Interviewer: How can a helical binder cover exposed hydrophobic side chains while also satisfying the polar backbone of a glycine-tipped tail? That is the problem posed by this MoaD/ThiS family protein from Litoribacter.

The target sequence: MEIILNNTPKSLPQYEQISAAELVSVTFPNNGKGIALAIENQVIPRNKWTETIIRDSAKVVVFKATQGG

The starting 84-residue minibinder: SLKDIYELIKELEKEIKDLDKNIKKLPNMPNFKELMNILKKAKKVIKKIKKRAKKIKSDKDKELHDLIQQIGDLEGKIIDILNQ

Predicted complex (target, then binder):
């Protein structure tokens, strides 16, 4: 499958569908610490990531904070 | 090293700019006004960080590290609000 991640196409050839939790796990270290998501212009809270299925060609926006040193 | 602290400052500024850009894409989200106010404050702290960084002689400078901690706290608030 493919998604639009922060306006850039991202190929996910191992997936026919992916949850928001799975996307965070394969994309970022630290199991989503400092991460927030919006999918198709709707912010998805962390406690909804496991139950949220991302469709093919979905627009995903990532909000990232590393909480600097 | 001073090089490491300057690279960190560049990363923090980029993160704040990216957060601002991405939040502005979604002006109808809950708490949008609160998030924009926090970002306004974070941008002011970034300006203080850059000004102080020009004056330091050591990467252990307390004032600079206190300002960097303020950015971390503000970023944490932003992420927490987005995940409510």
């Amino acid at each position: 499958m493919e998604i639009i991640l922060n306006n850039t196409p991202k190929s996910l050839p191992q997936y026919e569908q992916i949850s928001a939790a799975e996307l965070v796990s394969v994309t970022f270290p630290n199991n989503g610490k400092g991460i927030a998501l919006a999918i198709e212009n709707q912010v998805i809270p962390r406690n909804k990531w496991t139950e949220t299925i991302i469709r093919d060609s979905a627009k995903v926006v990532v909000f990232k904070a590393t909480q600097g040193g | 090293s001073l090089k490491d602290i300057y690279e960190l400052i560049k990363e923090l500024e980029k993160e704040i700019k990216d957060l601002d850009k991405n939040i502005k894409k979604l002006p109808n989200m809950p708490n949008f006004k609160e998030l924009m106010n926090i970002l306004k404050k974070a941008k002011k702290v970034i300006k203080k960080i850059k000004k102080r960084a020009k004056k330091i002689k050591s990467d252990k400078d307390k004032e600079l590290h206190d300002l960097i901690q303020q950015i971390g706290d503000l970023e944490g608030k932003i992420i927490d609000i987005l995940n409510q």

Designer: Every structure and outcome here is a computed prediction, with no binding measured. Each mutant is compared with its parent, the best design so far.

Interviewer: Binder Leu26 touches target Asn41, Glu75 touches Ala65, and Leu82 covers Ala36, Val43 and Phe63. Would binding be better or worse after L26R/E75D/L82F?

Designer: Worse, in the prediction, and the pose shifts. Asp75 hydrogen-bonds to target Thr66, but Arg26 has no steady partner and Phe82 keeps only Val43. No single replacement can be blamed.

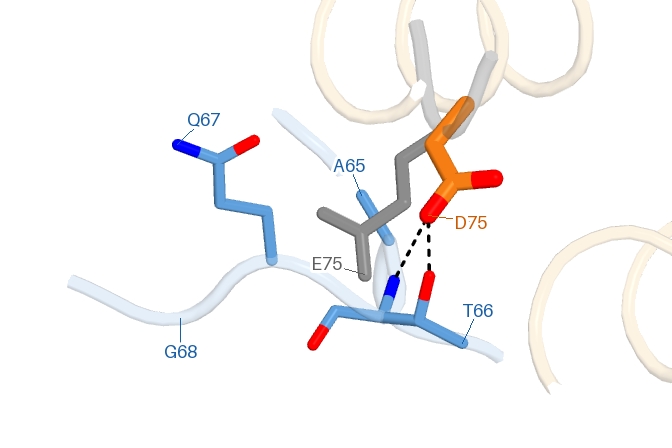
E75D, with the old side chain gray, the new one orange, and target Ala65 to Gly68 blue. Throughout, dashed lines are the polar contacts of just the one model drawn; the text counts only contacts that most of the models share.

Interviewer: In the binder's third helix, Ile79 rests against target Gly34, Ile35, Phe63 and Ala65. How does L26D/E75L/I79H alter the interaction?

Designer: The predicted interaction is greatly diminished, with no reliable pose. Making positions 26 and 79 polar may remove needed packing.

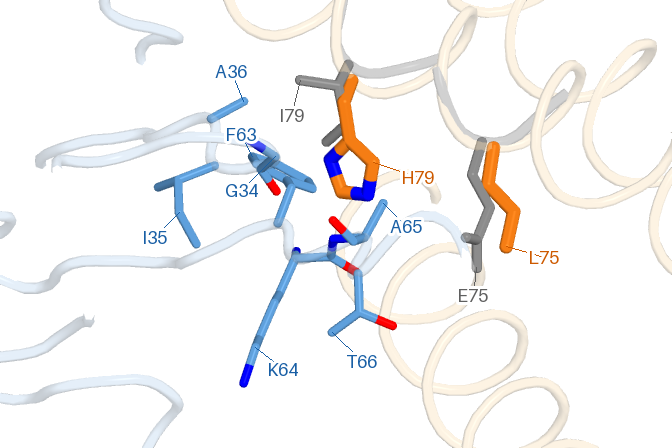
I79H and E75L, overlaid on the parent's pose near target Gly34 to Ala36 and Phe63 to Thr66.

Interviewer: Glu15, in the first helix, hydrogen-bonds to target Thr66's side chain and backbone. Does E15K strengthen or weaken the complex?

Designer: Neither, as modelled, so the parent stays. Lys15 bonds instead to the backbone of target Lys64 and Ala65, which may compensate.

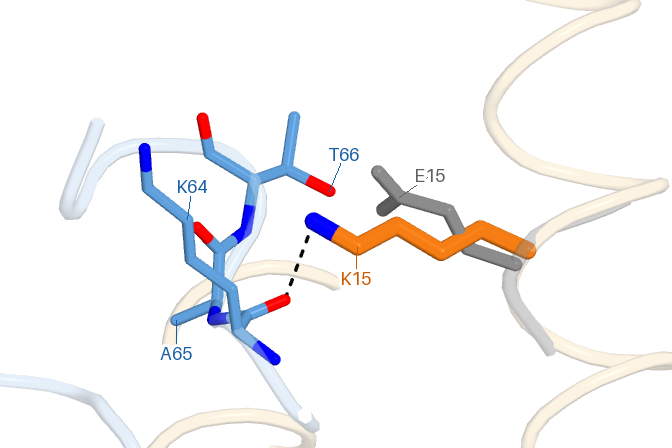
E15K near target Lys64 to Thr66, with the parent overlaid on the new pose.

Interviewer: Binder Ile23 leans on target Phe63. Does binding get worse or better with E15D/I23E?

Designer: Much worse, the prediction suggests, and the binder's placement becomes uncertain. A carboxylate beside the aromatic ring is plausibly costly, though shortening residue 15 could also contribute.

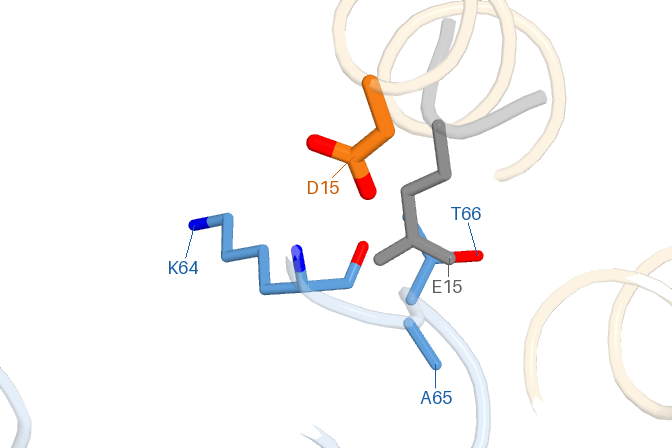
E15D beside target Lys64, Ala65 and Thr66.

Interviewer: Binder Asn22 touches target Val61 and Phe63 and bonds to Val62's backbone, while Gly72 grazes Gln67. Would N22W/G72A/E75S bind better or worse?

Designer: Worse, as computed. Trp22 lies against target Ala38, Val43 and Phe63, but binder Ile23 and Met29 lose their packing, perhaps crowded out by the indole. Ala72 and Ser75 only skim the target's tail.

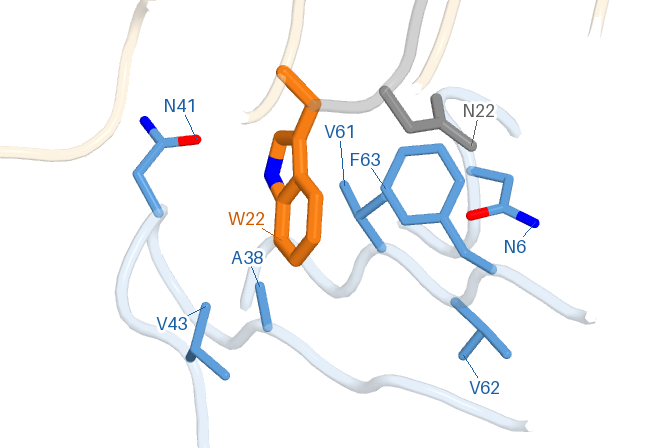
N22W with target residues including Ala38, Val43, Val61 and Phe63.

Interviewer: How does E15R/I79S, replacing partners of target Thr66 and Phe63, alter the interaction?

Designer: It is predicted to be sharply diminished, leaving no dependable pose. Serine is probably too small and polar to stand in for Ile79, although its effect is not isolated.

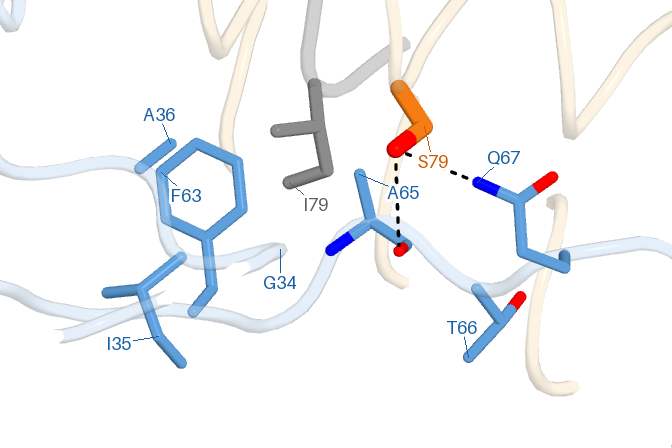
I79S near target Gly34, Ile35, Ala36, Phe63 and Ala65.

Interviewer: Binder Asn83 bonds to the backbone of target Ile35 and Arg46, and touches Ala36. Does L26H/N83E strengthen or weaken the complex?

Designer: It weakens the modelled complex severely, and no convincing arrangement emerges. Losing either those bonds or Leu26's packing could be responsible.

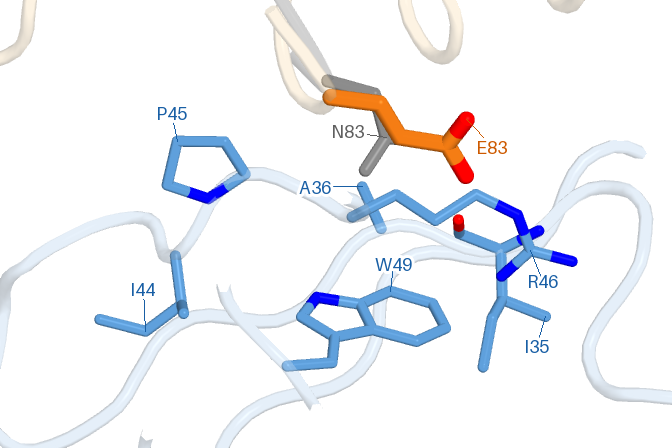
N83E among target Ile35, Ala36, Arg46 and Trp49.

Interviewer: Binder Gly76, in the third helix, has no lasting target contact. Does binding get worse or better with G76M?

Designer: Better, by prediction, and this becomes the parent. Met76 reaches target Gly34 and Gln67, apparently filling space that glycine leaves empty.

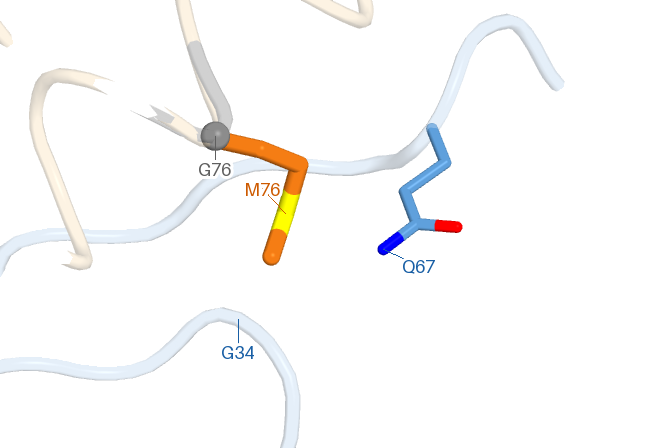
G76M with target Gly34 and Gln67.

Interviewer: Would binding be better or worse after N83E alone, replacing the amide that bonds to the target's backbone?

Designer: Far worse, as predicted, with no trustworthy pose. Glutamate cannot donate hydrogen bonds as asparagine does, and it is longer. Any attraction to target Arg46 seems insufficient to compensate.

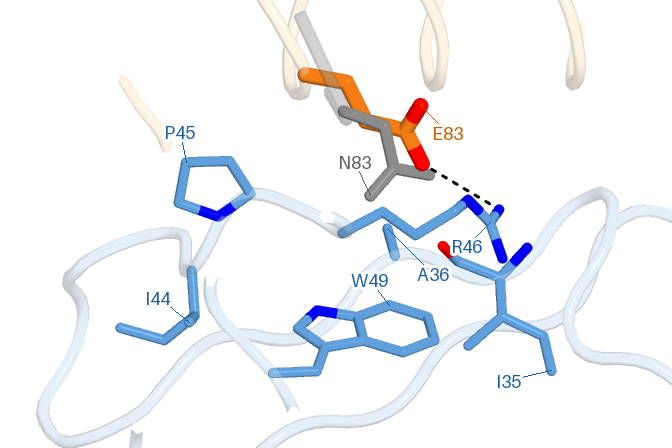
N83E beside target Ile35, Ile44, Pro45 and Arg46.

Interviewer: Binder Leu19 sits against target Phe63. How does L19M alter the interaction?

Designer: The computed interaction is enhanced, and the replacement is kept. Met19 only brushes target Phe63, Lys64 and Ala65, but binder Glu11 gains a hydrogen bond to Thr66. The benefit may be indirect, with flexible methionine letting the helix settle.

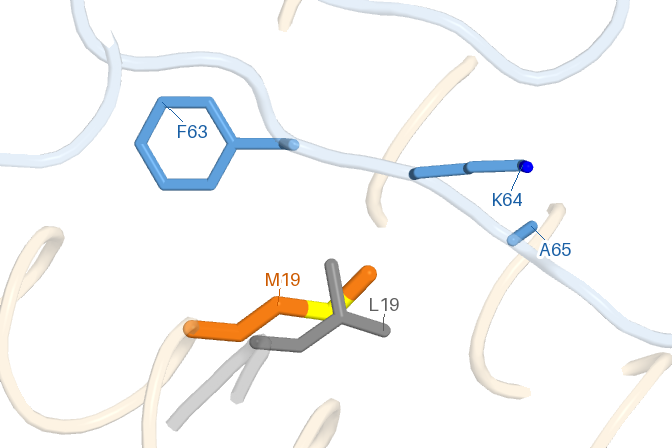
L19M beside target Phe63, Lys64 and Ala65.

Interviewer: Binder Leu8 just reaches target Thr66. Does L8F strengthen or weaken the complex?

Designer: It is expected to weaken it. Phe8 packs against target Thr66 and Gly68, but binder Glu11 and Glu15 each lose a bond to Thr66. The ring seems to gain packing at the expense of polar contacts.

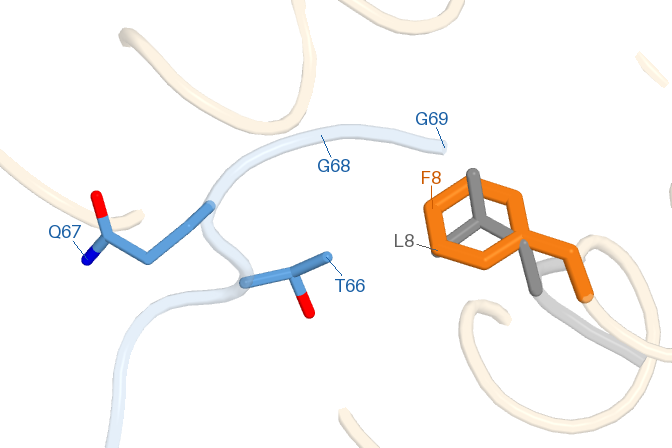
L8F alongside target Thr66 to Gly69.

Interviewer: In this parent, Asn22 contacts target Val61 and Phe63. Does binding get worse or better with N22L?

Designer: Worse, according to the prediction. Leu22 keeps Phe63 but trades Val61 for target Ala38 and Asn41, and the same bonds to Thr66 disappear. Like tryptophan here, leucine may favor a neighboring patch and disturb the helix's other contacts.

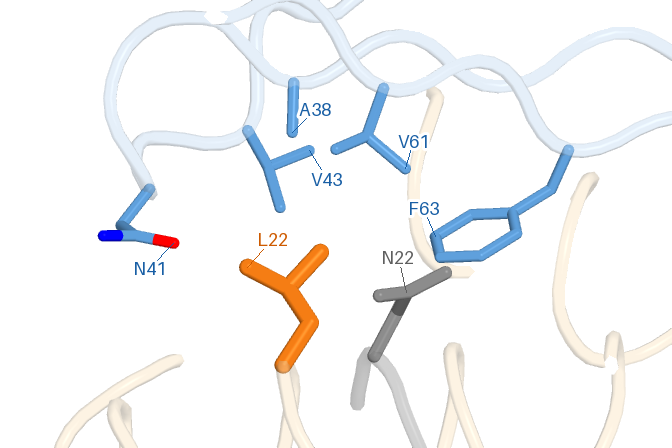
N22L among target Ala38, Asn41, Val43, Val61 and Phe63.

Interviewer: Leu26 meets target Asn41 from a binder loop. Would binding be better or worse after L26N?

Designer: Much worse, as modelled. Asn26 holds no stable contact, the pose moves, and bonds to target Thr66 are lost. Every mutant with a polar or charged residue here fares worse, suggesting that leucine helps position the binder.

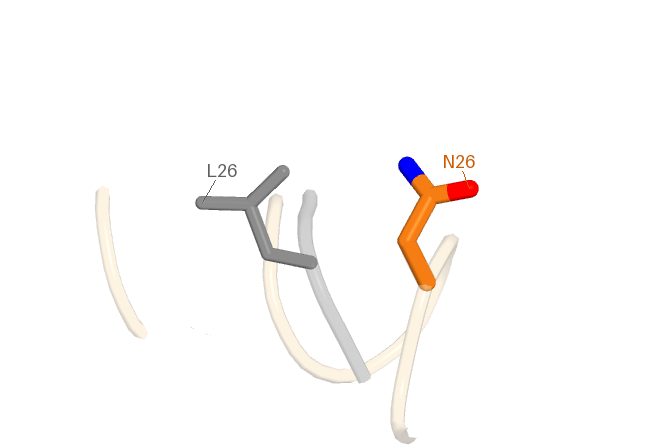
L26N, with the parent overlaid on the new pose.

Interviewer: Binder Leu8 and Gly72 lightly touch target Thr66 and Gln67, respectively. How does L8K/G72M alter the interaction?

Designer: It is predicted to be enhanced, and both replacements carry forward. Met72 lies against target Thr66 and Gly68, while Lys8 skims Thr66 to Gly69. Added packing along the tail is a plausible reason, but neither replacement is isolated.

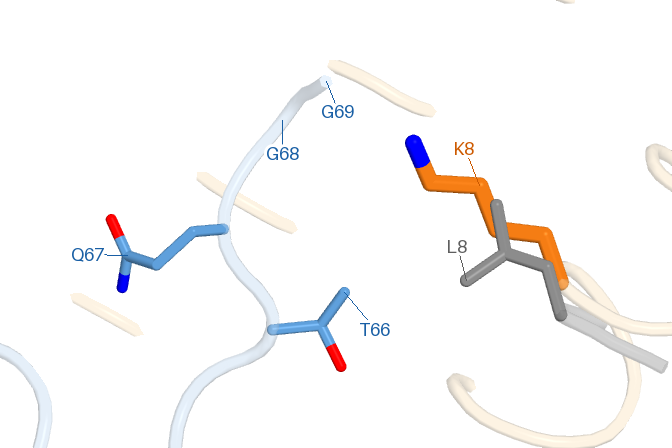
L8K alongside target Thr66 to Gly69.

Interviewer: Binder Glu15 still bonds to target Thr66, while binder Leu35 and Gln70 have no steady target partners. Does E15N/L35I/Q70E strengthen or weaken the complex?

Designer: It strengthens the modelled complex and becomes the parent. Asn15 bonds to target Thr66 and Lys64's backbone, while the other replacements stay out of steady contact. Binder Lys8 gains a bond to Gln67's backbone, and Glu75 to Thr66. This richer network may explain the gain, which belongs to the replacements jointly.

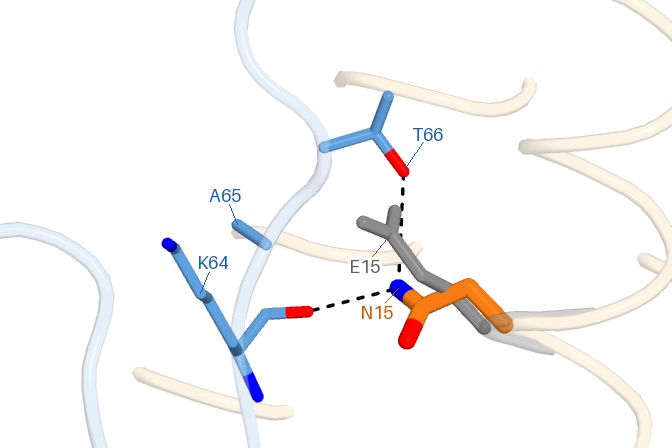
E15N beside target Lys64, Ala65 and Thr66.

Interviewer: Binder Leu82 covers target Ala36, Val43 and Phe63. Does binding get worse or better with L82H?

Designer: Far worse, by prediction. His82 keeps Ala36 and Val43 but loses Phe63, and binder Ile79 leaves Ala36. Phenylalanine here also misses Phe63, so a flat ring may fit less well than branched leucine.

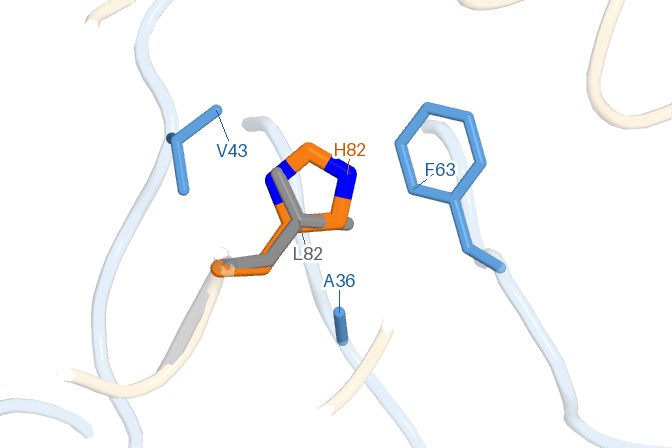
L82H with target Ala36, Val43 and Phe63.

Interviewer: Which design is best overall?

Designer: The one carrying L8K/E15N/L19M/L35I/Q70E/G72M/G76M. It is predicted to bind far better than the start, with a confidently modelled interface.

Its sequence: SLKDIYEKIKELEKNIKDMDKNIKKLPNMPNFKEIMNILKKAKKVIKKIKKRAKKIKSDKDKELHDLIQEIMDLEMKIIDILNQ

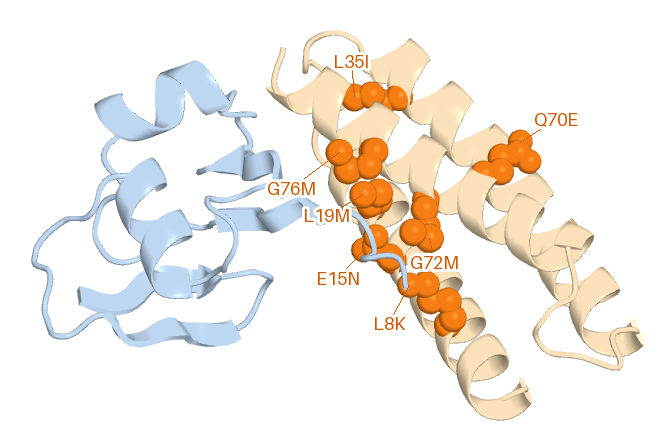
The final complex, with the target pale blue, the binder pale orange, and changed side chains as orange spheres.

Interviewer: What does this target want from a binder?

Designer: The predictions favor aliphatic side chains at binder positions 23, 79 and 82 around target Phe63, with Leu26 against target Asn41. They favor asparagine at 22, and at 83, where it bonds to the target's backbone. Along the tail, they favor methionine at 76 and, in combination with other replacements, methionine at 72 and hydrogen-bonding side chains at 8, 15 and 75. They disfavor glutamate at 83, polar residues at 26, rings at 8 or 82, and larger hydrophobic residues at 22. Polar residues at 23 and 79 also look best avoided, though that rests on combined replacements.